# Designing a nanobody against a head-tail adaptor protein

The target, a head-tail adaptor protein: MLGTETVVVAGDFVRDEDGKVTQSAGIGPVAGCQVQPLTSQELVERGRSATDDAVRVLLPITDGITRDSLLVVRGVTYQIDGNPQPYVDPDDPELSGYDIEATRREG

The starting nanobody (both chains are numbered sequentially): QVQLVESGGGLVQSGDSLRLSCTASGRSISGFLMGWYRQAPGKRRELVADIEADGTAYYADSVKGRFTISRDNTKDTVYLQMNSLKPEDTAVYYCNAIDYPRVEQYWGKGTQVTVSS

Modelled complex:
């Protein structure tokens, strides 16, 4: 278990070729997550504004998570930055999971 | 929390017009995708029309040219003008709101539209 927070992994709303809006399938609530705000120093190191609302989310190994998934943390929706990369901790398998950076989706 | 309340439904004759309204409360709808769906007895709920925050509208083929969706963000209200009504338009009409940033969807309780031949 990476932490004690539950993060909802949601599907996004998309408009198809016929003009219809559908929501892709989400995964739902994922328990055992840890959420860490990115610091101002970390944001600057990535060439970003020090005031951006971005997080690092540690999630357990979760089938179906993709770069197009959305992470909802405490009611705030974050868009995943880059591709989710799984990590397996060789010394403590319960620390295995995804280390995902995500940026708050603007309204 | 967003609540949607539909109004303007009723019983009309084939060829008549009706205007449906949907008023939102709780939060502004200015950034939402707003839409009208309908469900006839024994059928699946189907999209009638929706309208993006920028005013771009989409219509089901069965209603193109007869129905017009519009929005007034200052009143948090979306409208469906239904002209040249047919008995096949008989259904409960539901207002729908999609809050893209929060990945949330809201539904009204619906308003009945009945078109007699």
């Amino acid at each position: 278990m990476l932490g004690t927070e539950t993060v909802v992994v949601a599907g996004d709303f998309v408009r198809d070729e016929d003009g219809k809006v559908t929501q892709s399938a989400g995964i739902g609530p994922v328990a055992g997550c840890q959420v860490q705000p990115l610091t101002s120093q970390e944001l600057v190191e990535r060439g970003r504004s020090a005031t951006d609302d971005a997080v690092r989310v540690l999630l357990p190994i979760t089938d179906g998570i993709t770069r197009d998934s959305l992470l909802v943390v405490r009611g705030v929706t974050y868009q995943i930055d880059g591709n989710p990369q799984p990590y397996v901790d060789p010394d403590d398998p319960e620390l295995s999971g995804y280390d995902i950076e995500a940026t708050r989706r603007e309204g | 929390q967003v609540q949607l309340v539909e109004s303007g439904g009723g019983l009309v004759q084939s060829g008549d017009s009706l205007r449906l309204s949907c008023t939102a409360s709780g939060r502004s709808i200015s950034g939402f995708l707003m839409g009208w769906y309908r469900q006839a007895p024994g059928k699946r709920r189907e999209l009638v029309a929706d309208i993006e925050a920028d005013g771009t509208a989409y219509y089901a083929d069965s209603v193109k040219g007869r129905f017009t969706i519009s929005r007034d963000n200052t009143k948090d209200t979306v409208y469906l003008q239904m002209n040249s009504l047919k008995p096949e338009d008989t259904a409960v009409y539901y207002c729908n709101a999609i809050d893209y940033p929060r990945v949330e969807q809201y539904w009204g309780k619906g308003t009945q539209v009945t078109v007699s031949s």

The structures and binding outcomes described here were all predicted by computer, not measured.

## The contacts with target Val21, Phe13 and Arg15

The first trial made the edit Leu33→Tyr in the binder's CDR1, where leucine rested against target Val21. Predicted affinity was lower than for the starting design, which remained the template, the best design so far. The variant could not be placed on the target with confidence. A long, rigid ring may not fit where leucine did.

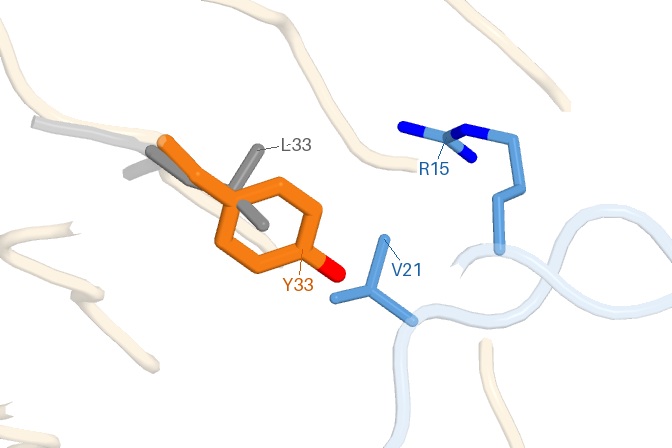
Leu33→Tyr near target Arg15 and Val21, with the old side chain in gray, the new one in orange and target residues in blue. Here and below, any dashes link polar atoms that lie close in one sampled model; the text counts only contacts that most of the models share.

In CDR3, Ile98→Trp replaced a side chain that lay against target Phe13. This gave a poorer predicted binder, with no reliable bound arrangement. Both residues are hydrophobic, so tryptophan's bulk was the likelier problem.

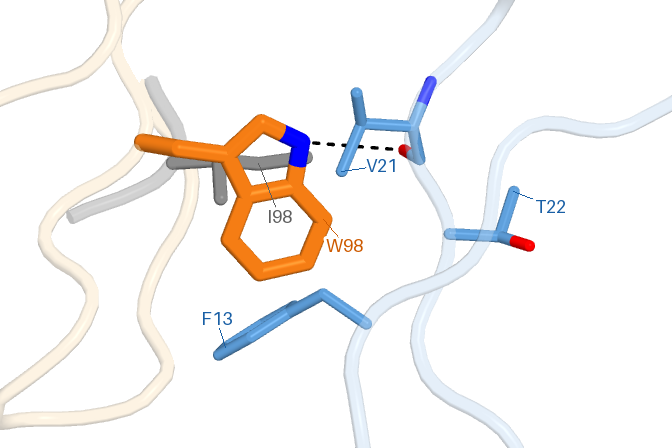
Ile98→Trp beside target Phe13, Val21 and Thr22.

Asp50→Gly removed the CDR2 side chain that formed a salt bridge with target Arg15. Predicted binding was reduced, and the variant's position on the target became uncertain. Glycine offers nothing to a positively charged arginine, which suggests that the charge pair helped to locate the binder.

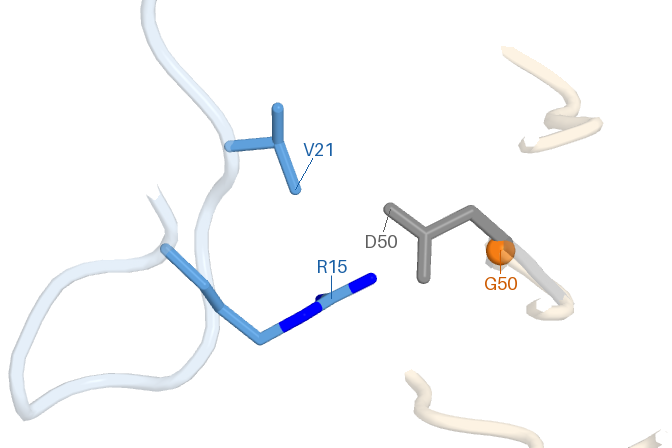
Asp50→Gly, overlaid on the earlier design's pose, near target Arg15 and Val21.

## CDR3 beside the target's C-terminus

Binder Pro101 made a backbone hydrogen bond to target Thr77 and leaned on target Glu106 and Gly107. With Pro101→Ala, predicted affinity was higher, and the variant became the template. Alanine kept the hydrogen bond but gave up the packing, so the contacts alone did not explain the gain. Removing proline's ring may have let the loop settle more comfortably.

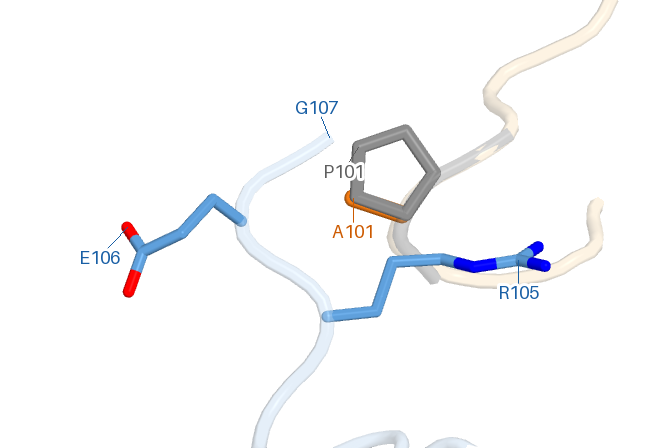
Pro101→Ala next to target Arg105, Glu106 and Gly107.

## Around target Arg15 and Phe13

Asp50→Pro returned to the binder's salt bridge with target Arg15. Predicted binding was sharply reduced, and no trustworthy complex emerged. Like glycine, proline lacks the negative charge, and its constrained backbone may also have distorted the strand.

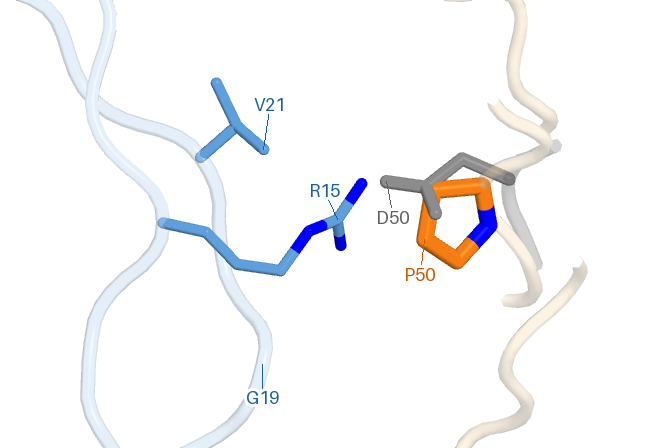
Asp50→Pro, overlaid on the earlier design's pose, near target Arg15, Gly19 and Val21.

Further along CDR2, Tyr58→Trp enlarged a ring that, in the template, lay against target Arg15. Predicted affinity was lower. Tryptophan rested on target Gly19 instead. Aromatic rings pair well with arginine's flat, charged end, and losing that arrangement may have been the cost.

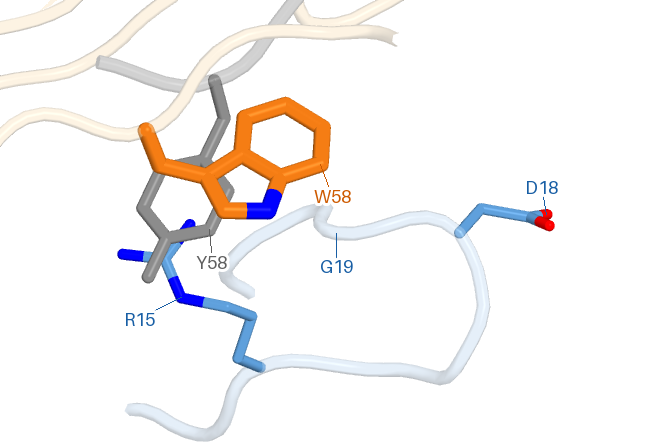
Tyr58→Trp beside target Arg15, Asp18 and Gly19.

Tyr100→Trp altered a CDR3 residue that touched target Phe13 and hydrogen-bonded through its backbone to target Arg105. The variant was a poorer predicted binder. Both interactions survived, leaving no clear cause, though the larger ring evidently added no new partner.

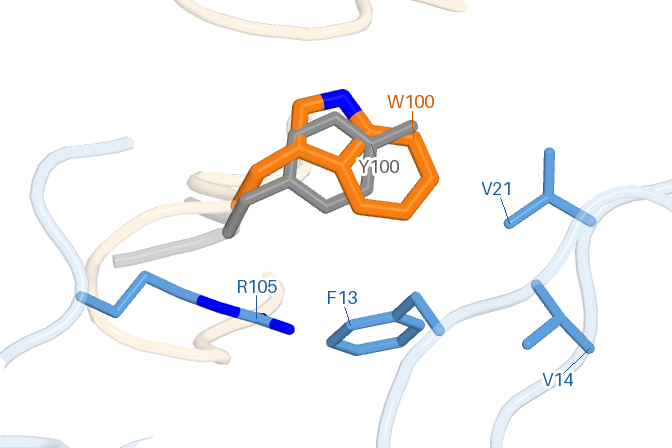
Tyr100→Trp among target Phe13, Val14, Val21 and Arg105.

Leu33→Pro put a compact ring in place of the binder's leucine against target Val21. Predicted binding was reduced, and the binder found no dependable placement. With tyrosine also unfavorable here, the site appeared to suit leucine's reach and shape, although proline may have disturbed the backbone too.

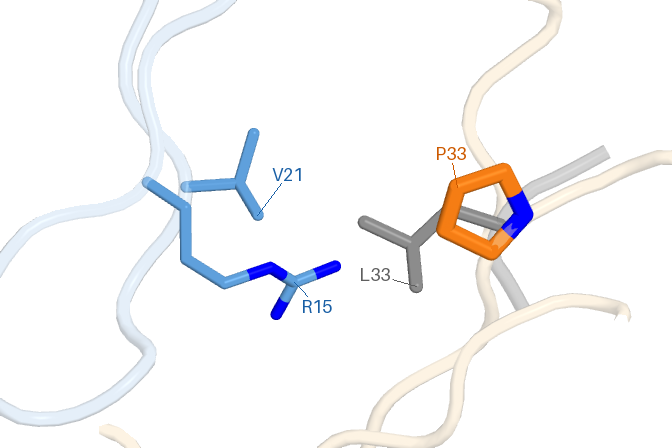
Leu33→Pro near target Arg15 and Val21.

Tyr58→Asp exchanged the binder's ring against target Arg15 for a negative charge. Predicted affinity was lower. The aspartate did form a salt bridge with Arg15, and binder Tyr37, in the framework, gained contact with target Lys20. Binder Asp50 already paired with this arginine, so another acid may have been worth less than tyrosine's packing, which tryptophan had also lost.

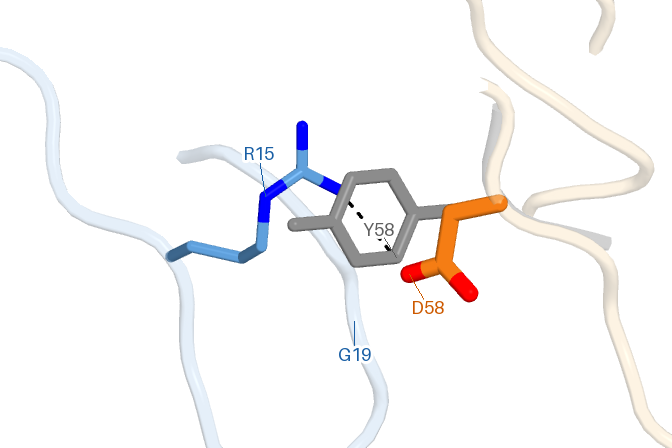
Tyr58→Asp beside target Arg15 and Gly19.

## The patch at target Phe13 and Leu70

Val103→Leu lengthened a CDR3 side chain that sat on target Phe13 and Leu70. The result was a better predicted binder, which took over as the template. Leucine kept those contacts and also reached target Thr77. Elsewhere, the binder's framework Leu47 came to rest on target Gly19 and Lys20, while binder Gln105 lost its packing against target Phe13. The longer side chain probably filled this largely hydrophobic patch more fully, and the distant changes suggested a small shift in how the binder sat.

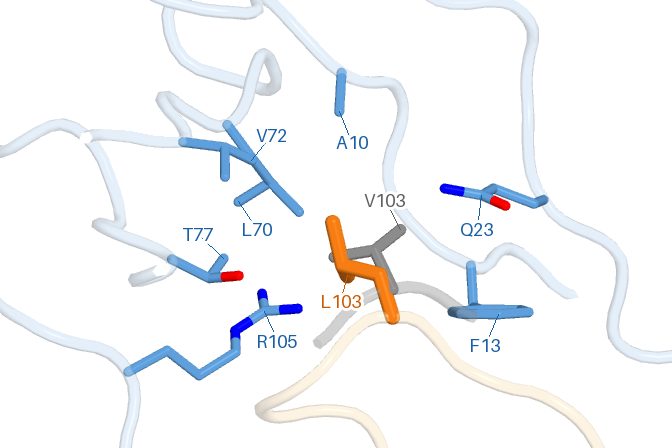
Val103→Leu surrounded by target residues including Phe13, Leu70, Val72 and Thr77.

## Target Arg15 and the rim of the interface

Asp50→Tyr put an aromatic ring where the binder's acid had paired with target Arg15. Predicted affinity was much lower, and the model offered no convincing way for the two to dock. Small, cyclic and bulky replacements had now all fared poorly, pointing to the missing charge as a shared cause, perhaps compounded here by crowding.

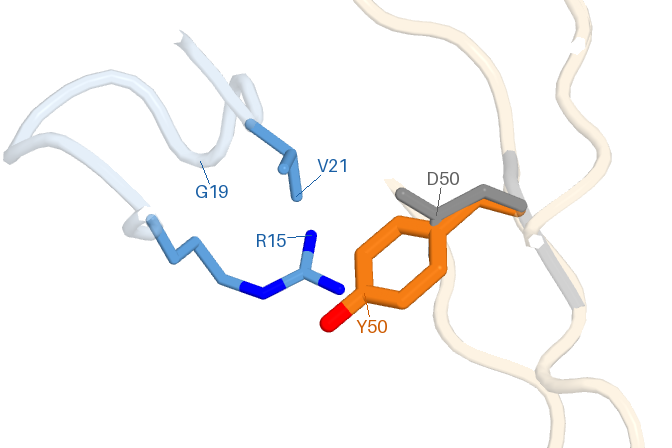
Asp50→Tyr, overlaid on the earlier design's pose, near target Arg15, Gly19 and Val21.

The next trial combined Gly31→Ser/Gln105→Glu. Binder Gly31, in CDR1, only grazed target Gly107, and binder Gln105, in CDR3, only brushed target Val21. Predicted binding was improved, and both edits passed into the template. Serine packed against Gly107, while glutamate stayed as marginal as glutamine had been. The closer CDR1 contact was a plausible contributor, but the added charge could also have mattered, and neither edit was tested alone.

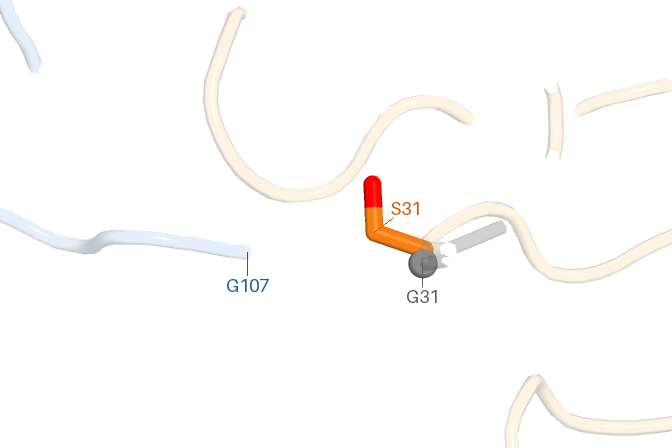
Gly31→Ser, one edit of the pair, next to target Gly107.

Asp50→Asn/Leu103→Pro changed both the binder's salt bridge to target Arg15 and its leucine on target Phe13, Leu70 and Thr77. This was a far poorer predicted binder. Asparagine hydrogen-bonded to Arg15 and to the backbone of target Gly19, and binder Glu52 formed a salt bridge with Arg15. Proline kept Phe13 and Leu70 but traded Thr77 for target Ala10, and binder Ser31 lost its hold on target Gly107. Neutralizing position 50 and shortening position 103 were both plausible costs, but their shares could not be separated.

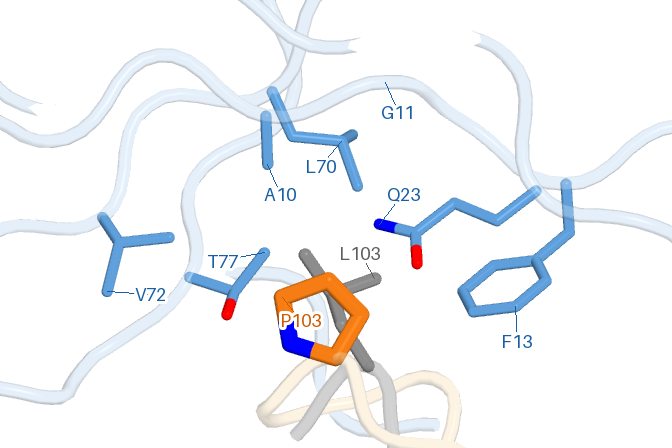
Leu103→Pro, one edit of the pair, among target residues including Ala10, Phe13, Leu70 and Thr77.

## Other positions in CDR1 and CDR2

Phe32→Leu/Ala53→Ser changed a residue in each of these loops, neither in consistent contact with the target. Predicted binding was essentially unchanged, and the template was kept. The new side chains made no lasting contact either. A salt bridge appeared between binder Glu52 and target Arg15, without an evident benefit.

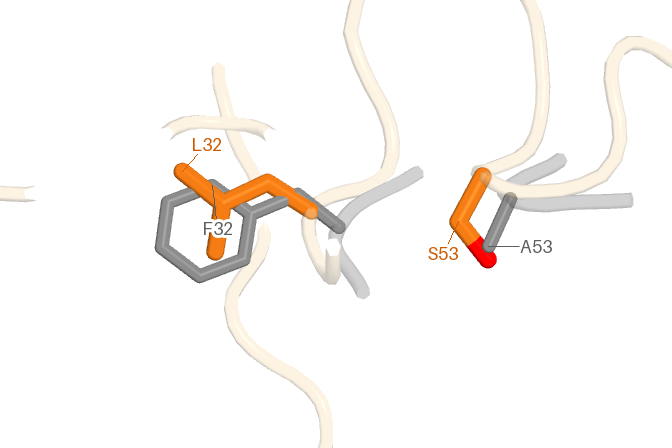
Phe32→Leu/Ala53→Ser, with no target residue close enough to draw.

Thr56→Val replaced a hydroxyl with a methyl group at a CDR2 position that had no regular partner on the target. Predicted affinity stayed about the same, so the edit was not adopted. Valine also stayed clear of the target, which probably explained the indifference.

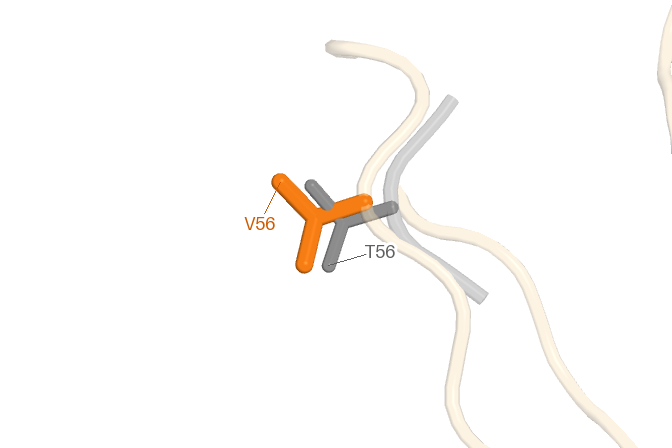
Thr56→Val, with no target residue near enough to show.

Ala57→Thr enlarged the neighboring binder residue, likewise without a persistent target contact. The variant was a comparable predicted binder and left the template as it was. Threonine found no partner, so its hydroxyl presumably had little to contribute.

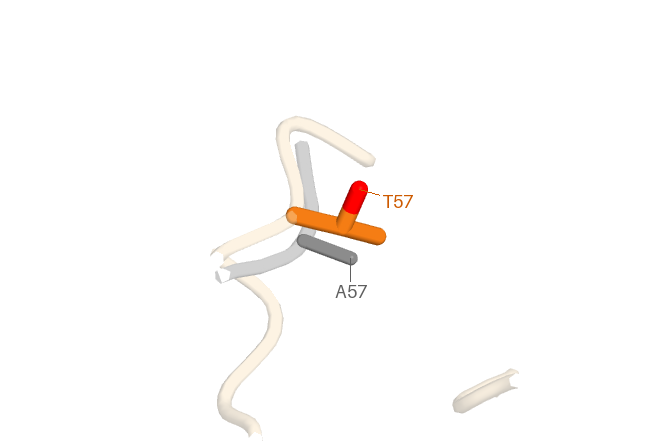
Ala57→Thr, with no target residue within drawing range.

## The resulting design

The best design overall carried Gly31→Ser/Pro101→Ala/Val103→Leu/Gln105→Glu. It was a far better predicted binder than the starting nanobody, though confidence in its modelled interface was only moderate.

Its sequence: QVQLVESGGGLVQSGDSLRLSCTASGRSISSFLMGWYRQAPGKRRELVADIEADGTAYYADSVKGRFTISRDNTKDTVYLQMNSLKPEDTAVYYCNAIDYARLEEYWGKGTQVTVSS

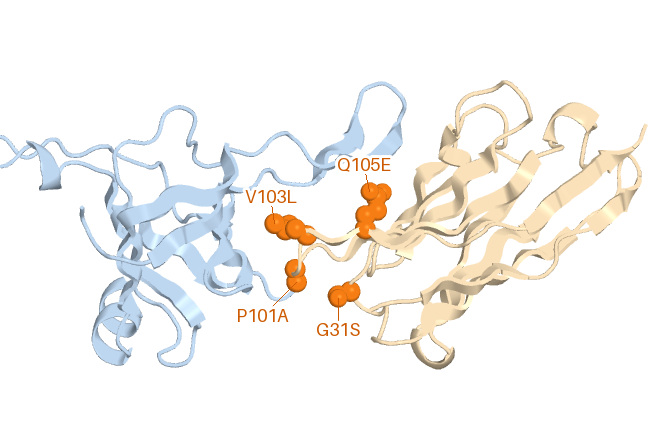
The whole final complex, with the target in pale blue, the binder in pale orange and the side chains that differ from the start as orange spheres.

## What this target wants from a binder

At target Arg15, the predictions favored an acid at binder position 50, supported by a tyrosine at position 58 that also covered target Gly19. Every variant lacking Asp50 had lower predicted affinity, and another acid at 58 was no substitute for the ring.

Across target Phe13, Val21, Leu70 and Thr77, they favored hydrophobic side chains of the right size: leucine at binder position 33, isoleucine at 98, tyrosine at 100 and leucine at 103. The binder's framework Tyr37 and Leu47 extended the interface over target Lys20 and Gly19, though neither was varied.

CDR3 also held on through backbone hydrogen bonds, from binder position 100 to target Arg105 and from 101 to target Thr77, with alanine preferred to proline at 101. Binder Ser31 and Glu105 were favored as a pair, while the edits tried at 32, 53, 56 and 57 made little difference.

The predictions argued against removing the charge at binder position 50, introducing larger aromatic rings at 33, 58, 98 or 100, and putting proline at 33 or 50.